Mutating a nanobody against D-ribose pyranase

The starting design is a nanobody (VHH) of 120 residues, modelled against a helix and a neighbouring strand of D-ribose pyranase. None of these binders has been made or assayed, so every structure and outcome is a prediction.

Target sequence: MKKSGILNKEICNLIGSMGHTDLLVISDSGLPIASDRYRIDVSIVGGKPGVFDVLDPVLEELEVEKVIFSEEMKTVSPKCLEETLKHLPEGIEVEFVPHVKFKELTNTQSKGVIRTGEQIPYSSIILVGGVTY

Starting nanobody: DVQLVESGGGLVQAGGSLGLSCAASGTIRRVFFTGWYRQAPGKQREMVATSNGEGKTMYADSAKGRFTISRDNAKNTVYLQMNSLKPEDTAVYYCNYLIELGPTTLRLYWGQGTQVTVSS

A model of the two together, with the target as the first chain:
């Protein structure tokens, strides 16, 4: 059996397929996900797992150069934004886009979407793949 | 580029006070967000106090009434005044800054940490 790190085989597959500037989305439970996206649904019930339960292991294994949030997060869920920042590495770029653009990026450009049980509004995160070299 | 340096940590008796500072050096544009976080051995990093670009502050419940965040924009420095210190406040304290790079783009910077030890 796998000794450590992410056990979910579909999440491992998604991380292993990520190249520079590819998009990986960690979604709250309500984010619309187009049927042609690689959806990895890990939700169990409302709130379980949370976004950070997925974000932390993913950041341990994926080089990320930028994160994208919905602009509405700044006003609707400011505490969630502040909690998310503590999970992010030194030097990472942060971009805010309108939620309509967030949905467009997710559904036209993402390599995959990991759906969580998270119920905090606008808590979804787009991770932009970086390089290790 | 931007580097952050925390200072002011040290050993203090329970009930005592310490002032932390976090100086940002380099090209500093508009600061969107700054805050103090701490991490005790074997624990996850936690928020202590934050201040946004409009000066609105937030505090963890464990810090309310004892700690005060403040800023000196002329010196690009954020402060944490810690009063009535308890042994459970023992941790490495980190500052961060979220600094504007462009109209929609920011960059997150972390300090290297300063140790605070509160003895009984």
């Amino acid at each position: 059996m796998k000794k450590s790190g992410i056990l979910n085989k579909e999440i491992c597959n998604l991380i292993g397929s990520m190249g520079h500037t590819d998009l990986l989305v960690i979604s709250d439970s309500g984010l619309p996900i187009a049927s042609d996206r690689y959806r990895i649904d890990v939700s169990i019930v409302g709130g379980k797992p949370g976004v950070f339960d997925v974000l932390d292991p993913v950041l341990e294994e994926l080089e990320v150069e930028k994160v994208i949030f919905s602009e509405e997060m700044k006003t609707v869920s400011p505490k969630c934004l502040e909690e998310t920042l503590k999970h992010l590495p030194e030097g990472i770029e942060v971009e805010f886009v309108p939620h309509v653009k967030f949905k467009e990026l997710t559904n036209t450009q993402s390599k995959g979407v990991i759906r969580t049980g998270e119920q905090i509004p606008y808590s979804s995160i787009i991770l932009v793949g970086g390089v290790t070299y | 580029d931007v580097q952050l340096v925390e200072s002011g940590g040290g050993l203090v008796q329970a009930g005592g006070s310490l002032g932390l500072s976090c100086a940002a050096s380099g090209t500093i544009r508009r600061v969107f967000f700054t805050g103090w976080y701490r991490q005790a051995p074997g624990k996850q990093r936690e928020m202590v106090a934050t201040s946004n670009g409009e000066g609105k502050t937030m505090y963890a419940d464990s810090a309310k009434g004892r700690f005060t965040i403040s800023r000196d924009n002329a010196k690009n420095t954020v402060y944490l005044q810690m009063n009535s210190l308890k042994p459970e406040d023992t941790a490495v304290y980190y500052c961060n800054y979220l600094i504007e790079l462009g109209p929609t783009t920011l960059r997150l910077y972390w300090g290297q940490g300063t140790q605070v030890t509160v003895s009984s």

Numbering is sequential along each chain, with no antibody scheme. In the binder's CDR3 loop, Leu106 and Leu108 form backbone hydrogen bonds with the target strand at Gly91, Ile92 and Val94, while Arg107 forms a salt bridge with target Glu93. Binder Phe33, Thr50 and Met58 gather around Glu82 on the target helix. Binder Phe32 lies against target Lys74 and Phe96, and the nanobody framework meets target Lys86. Each trial mutates the template, meaning the best design so far.

Q: What happens with asparagine in place of both Phe33 and Arg107 of the binder?

A: The variant scores far below the template. Phe33 rests against target Glu82 and Leu85, and Arg107 pairs with target Glu93. Small, neutral asparagine probably fills neither role, but the variant cannot be placed reliably, so its contacts are unknown.

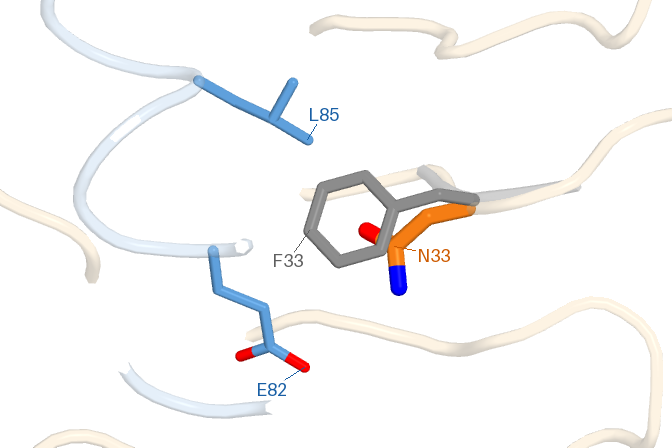
Asparagine (orange) in place of Phe33 (gray), laid onto the template's pose, with target Glu82 and Leu85 (blue). The close-ups each come from a single predicted structure, whose polar contacts are dashed; some don't hold up in repeat predictions, and the text doesn't count them.

Q: What about leucine in place of binder Phe33 and methionine in place of Leu106?

A: The modelled interface improves, and this becomes the template. Leu33 keeps the contact with target Glu82 but loses that with Leu85. Met106 preserves the backbone bond to target Val94 and the packing against Phe96. Elsewhere, binder Met58 reaches target Pro78, and binder Thr105 shifts from target Glu93 to Glu95. Flexible methionine may fit the aromatic ring more comfortably, though either mutation could be responsible.

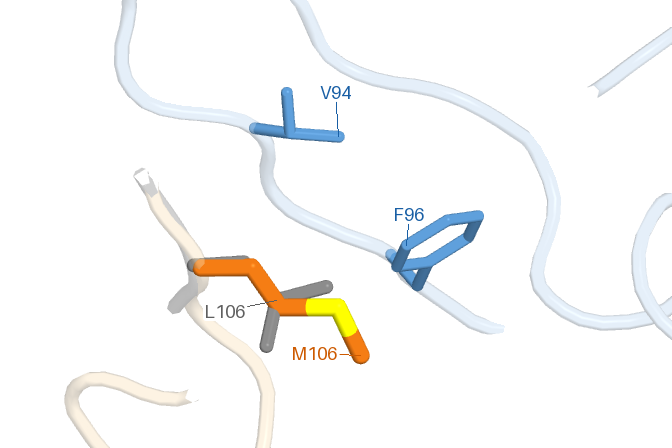
Methionine in place of Leu106, with target Val94 and Phe96.

Q: How does the binder fare with proline in place of Leu101 and isoleucine in place of Thr105?

A: It is predicted to bind much worse. Pro101 gives up a faint contact with target Glu93, while Ile105 lies against target Glu95 as threonine does. These small changes do not explain the result. Proline may restrict the shape of CDR3.

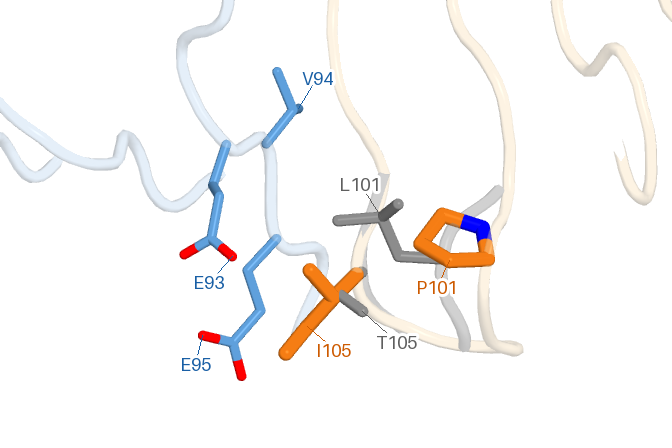
Isoleucine in place of Thr105 and proline in place of Leu101, with target Glu93, Val94 and Glu95.

Q: Suppose the binder has phenylalanine in place of Leu33, isoleucine in place of Thr105 and aspartate in place of Tyr109?

A: The calculation strongly disfavors it. Phe33 regains target Leu85, and Ile105 touches target Glu93 and Glu95. However, Asp109 puts a negative charge near target Glu90, which tyrosine only grazes, and binder Arg107 loses its bonds to target Gly91 and Glu93. Repulsion along this acidic stretch is a plausible cause.

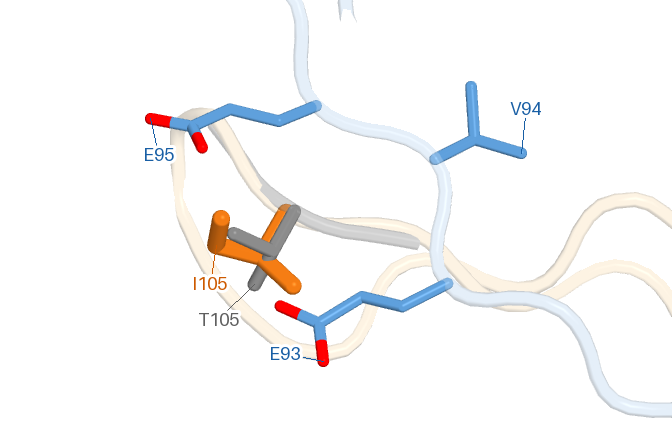
Isoleucine in place of Thr105, with target Glu93, Val94 and Glu95.

Q: What comes of lysine in place of binder Arg107 and leucine in place of Tyr109?

A: The modelled interaction gets weaker. Lys107 still touches target Gly91, but lacks arginine's hydrogen bond to that backbone and its salt bridge with target Glu93. Leu109, like tyrosine, only skims target Glu90. Positive charge alone may not replace arginine's reach and broad head group.

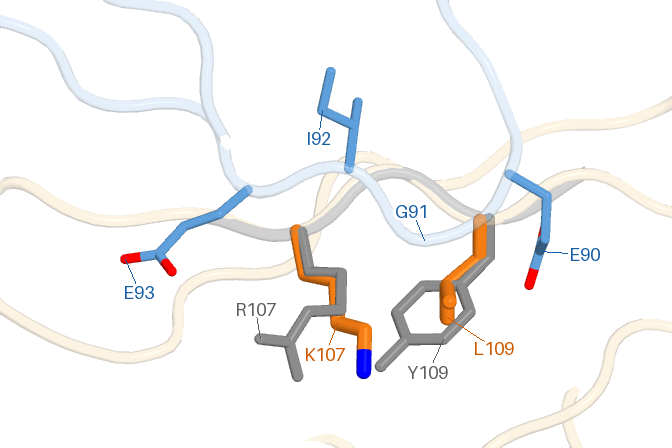
Lysine in place of Arg107 and leucine in place of Tyr109, with target Glu90 through Glu93.

Q: And arginine in place of binder Leu101, with tyrosine in place of Leu108?

A: This pair scores far below the template, and its placement is uncertain. Leu108 nestles among target Leu85, Leu88 and Ile92 while its backbone pairs with the strand. A larger ring with a polar tip may not fit that hydrophobic patch, although Arg101, replacing a marginal contact with target Glu93, could also contribute.

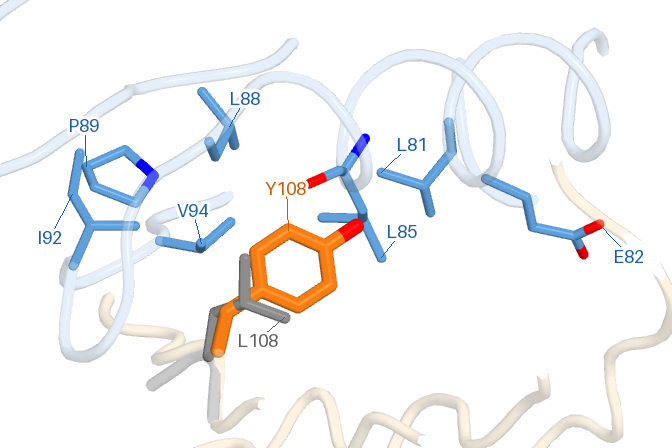
Tyrosine in place of Leu108, laid onto the template's pose, with target residues including Leu85, Leu88 and Ile92.

Q: What follows from isoleucine in place of binder Leu33 and lysine in place of both Thr104 and Arg107?

A: The modelled interface deteriorates. Ile33 adds contacts with target Leu81 and Leu85, but Lys104 loses threonine's backbone bond to target Phe96. Lys107 again lacks the bonds to target Gly91 and Glu93. The losses along the strand seem to outweigh the extra packing on the helix.

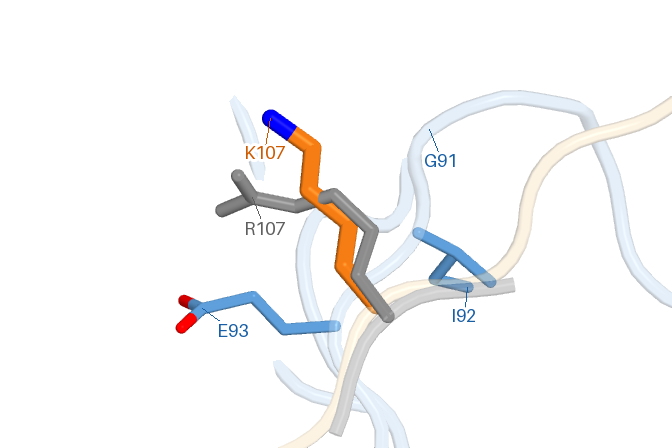
Lysine in place of Arg107, with target Gly91, Ile92 and Glu93.

Q: Suppose the binder has aspartate in place of Asn52, arginine in place of Met58 and isoleucine in place of Thr105?

A: It is predicted to bind better, and all three mutations enter the template. Where methionine simply lies against target Pro78, Lys79 and Glu82, Arg58 keeps the Lys79 contact and forms a salt bridge with Glu82. Binder position 52 has no lasting contact before or after, and Ile105 stays beside target Glu95. The new charge pair is the likeliest explanation, but it is not tested alone.

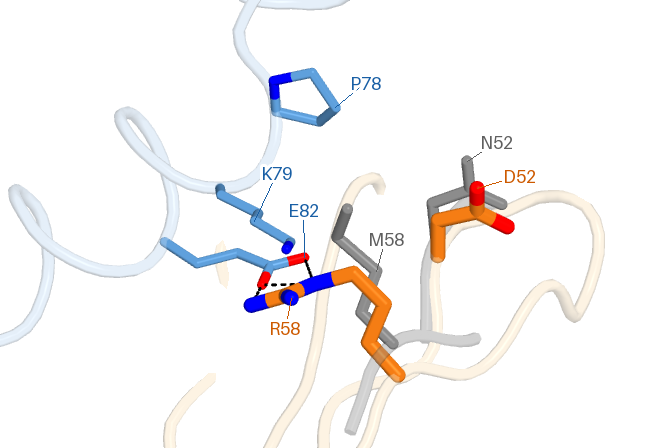
Arginine in place of Met58 and aspartate in place of Asn52, with target Pro78, Lys79 and Glu82.

Q: What about tyrosine in place of binder Arg58 and valine in place of both Thr104 and Met106?

A: The variant is heavily disfavored by the calculation, which finds no dependable binding arrangement. Tyrosine cannot form the salt bridge with target Glu82. Valines could in principle keep the backbone bonds to target Val94 and Phe96, but the short Val106 might miss the ring that methionine reaches.

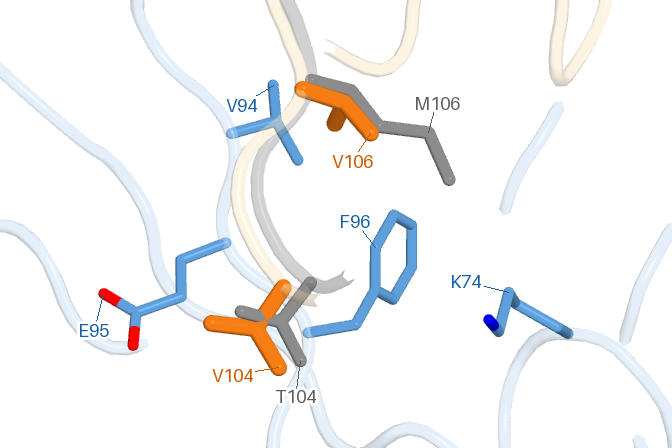
Valine in place of Met106 and Thr104, with target Lys74, Val94, Glu95 and Phe96.

Q: How does tyrosine in place of binder Arg58 fare alongside leucine in place of Arg107?

A: The modelled interaction gets much weaker. Tyr58 hardly reaches target Glu82. Leu107 touches target Glu93 without pairing with its charge, and loses the hydrogen bond to target Gly91. Removing both salt bridges to this acidic surface probably accounts for the drop.

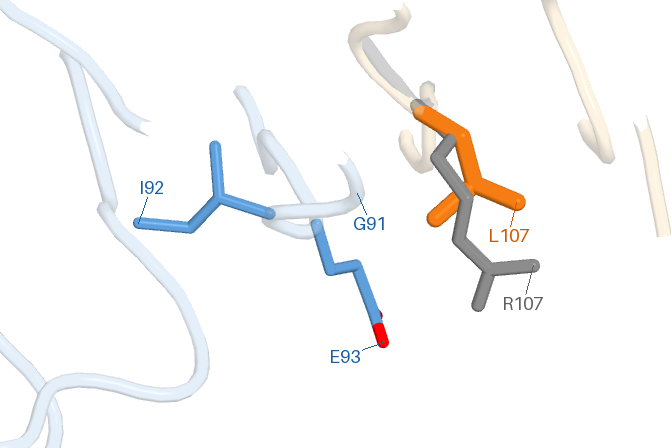
Leucine in place of Arg107, with target Gly91, Ile92 and Glu93.

Q: What if the binder carries isoleucine in place of Leu33, glutamate in place of Arg58 and tyrosine in place of Arg107?

A: It scores far below the template. Ile33 sits more snugly against target Glu82, and Tyr107 hydrogen bonds to target Glu93, but both arginine salt bridges are gone. Glu58 only brushes target Lys79 and Glu82, and may be repelled by the latter.

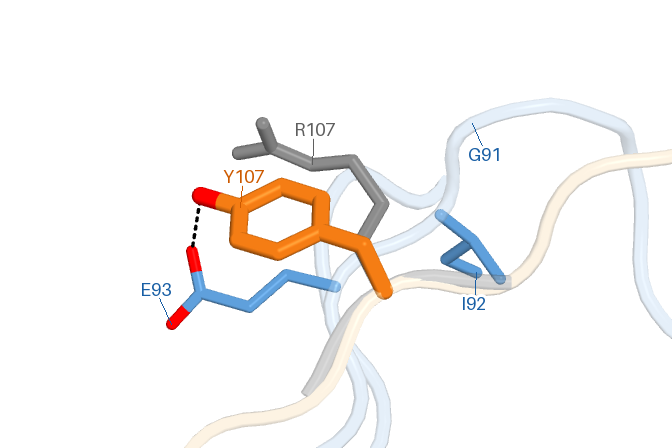
Tyrosine in place of Arg107, with target Gly91, Ile92 and Glu93.

Q: What comes of glutamate in place of binder Phe32 and threonine in place of Gly102?

A: The calculation favors this pair, and both mutations are carried forward. Phe32 leans against target Lys74, whereas Glu32 forms a salt bridge with it. Thr102, like glycine, makes no stable contact. On the helix, binder Leu33, Met47 and Arg58 gain contacts with target Leu81, Glu82 and Pro78, respectively. Some others lapse, including the backbone bond from binder Thr104 to target Phe96. Matching the lysine's charge plausibly helps, though Thr102 could also act through loop shape.

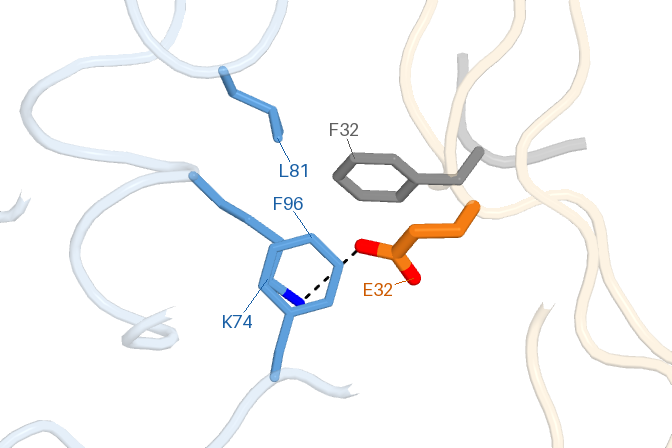
Glutamate in place of Phe32, with target Lys74, Leu81 and Phe96.

Q: And isoleucine in place of both Leu33 and Arg58 of the binder, with methionine in place of Tyr109?

A: The modelled interface deteriorates sharply. Ile33 keeps the contact with target Leu81, and Met109 settles against target Glu90. Ile58 reaches only target Pro78, losing Lys79 and the salt bridge with Glu82. Binder Arg107 regains a salt bridge with target Glu93 that the current template lacks, but this apparently cannot make up for the losses at the helix.

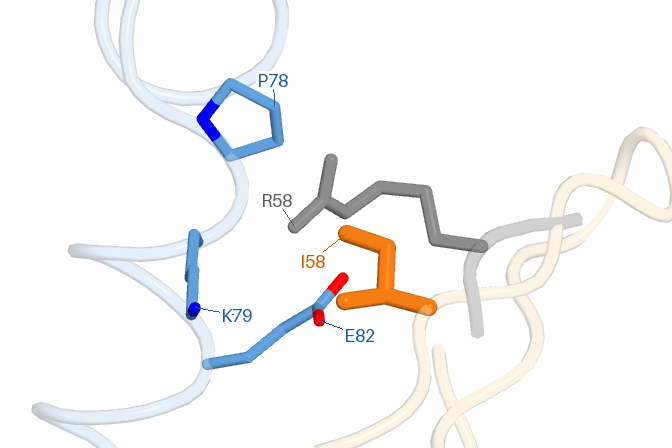
Isoleucine in place of Arg58, with target Pro78, Lys79 and Glu82.

Q: What happens with arginine in place of binder Thr50, tyrosine in place of Arg58 and histidine in place of Ile105?

A: The variant is predicted to bind far worse. Arg50 touches target Glu82, but loses threonine's hydrogen bond and forms no salt bridge. Tyr58 has no sustained contact. His105 stays against target Glu93 and adds a hydrogen bond to Glu95. An arginine near target Glu82 seems to need a suitable position to pair with it.

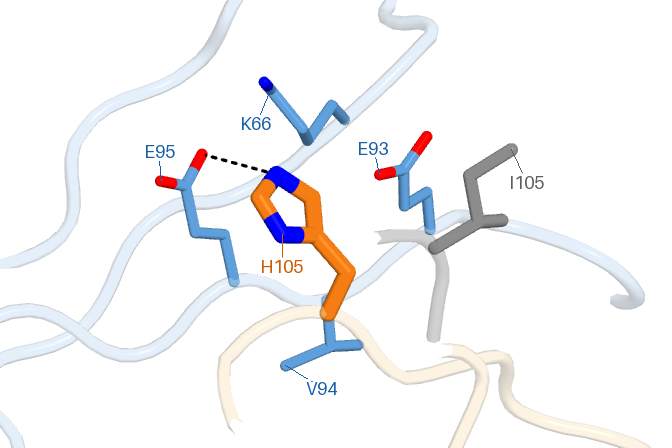
Histidine in place of Ile105, with target Lys66, Glu93, Val94 and Glu95.

Q: How does the binder fare with isoleucine in place of Thr50, tryptophan in place of Arg58 and aspartate in place of Asn96?

A: It scores far below the template, with no trustworthy pose from which to read contacts. The mutations remove the hydroxyl and the positive charge that engage target Glu82. Asp96 also brings a charge where asparagine grazes hydrophobic target Leu85. Any of these could contribute.

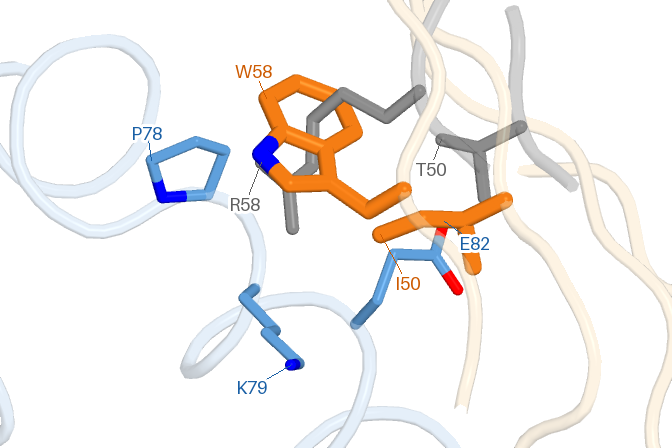
Tryptophan in place of Arg58 and isoleucine in place of Thr50, with target Pro78, Lys79 and Glu82.

The best design overall carries the mutations to Glu32, Leu33, Asp52, Arg58, Thr102, Ile105 and Met106. It scores far above the start, and its interface is predicted with confidence.

Its sequence: DVQLVESGGGLVQAGGSLGLSCAASGTIRRVELTGWYRQAPGKQREMVATSDGEGKTRYADSAKGRFTISRDNAKNTVYLQMNSLKPEDTAVYYCNYLIELTPTIMRLYWGQGTQVTVSS

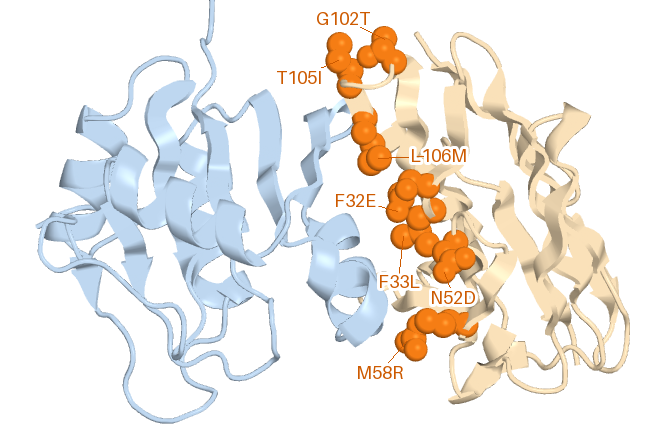
The whole final complex, with the target pale blue, the binder pale orange and the side chains that differ from the start as orange spheres.

Along the target strand, the predictions favor a CDR3 that pairs backbone to backbone and supplies hydrophobic side chains. Binder Met106 and Leu98 meet target Val94 and Phe96, and binder Leu108 sits among target Leu85, Leu88 and Ile92. On the helical side, they favor complementary polar groups: binder Arg58 and Thr50 at target Glu82, and binder Glu32 at target Lys74. Leucine serves at binder position 33, while framework Tyr37, Arg45 and Trp110 hold target Lys86.

The predictions disfavor every variant that replaces binder Arg58 or Arg107, even though Arg107 makes only packing contacts in the best design. They also argue against proline at binder position 101, tyrosine at 108, aspartate at 109 and the loss of Thr50. Since every trial combines mutations, each preference for a single residue remains an inference.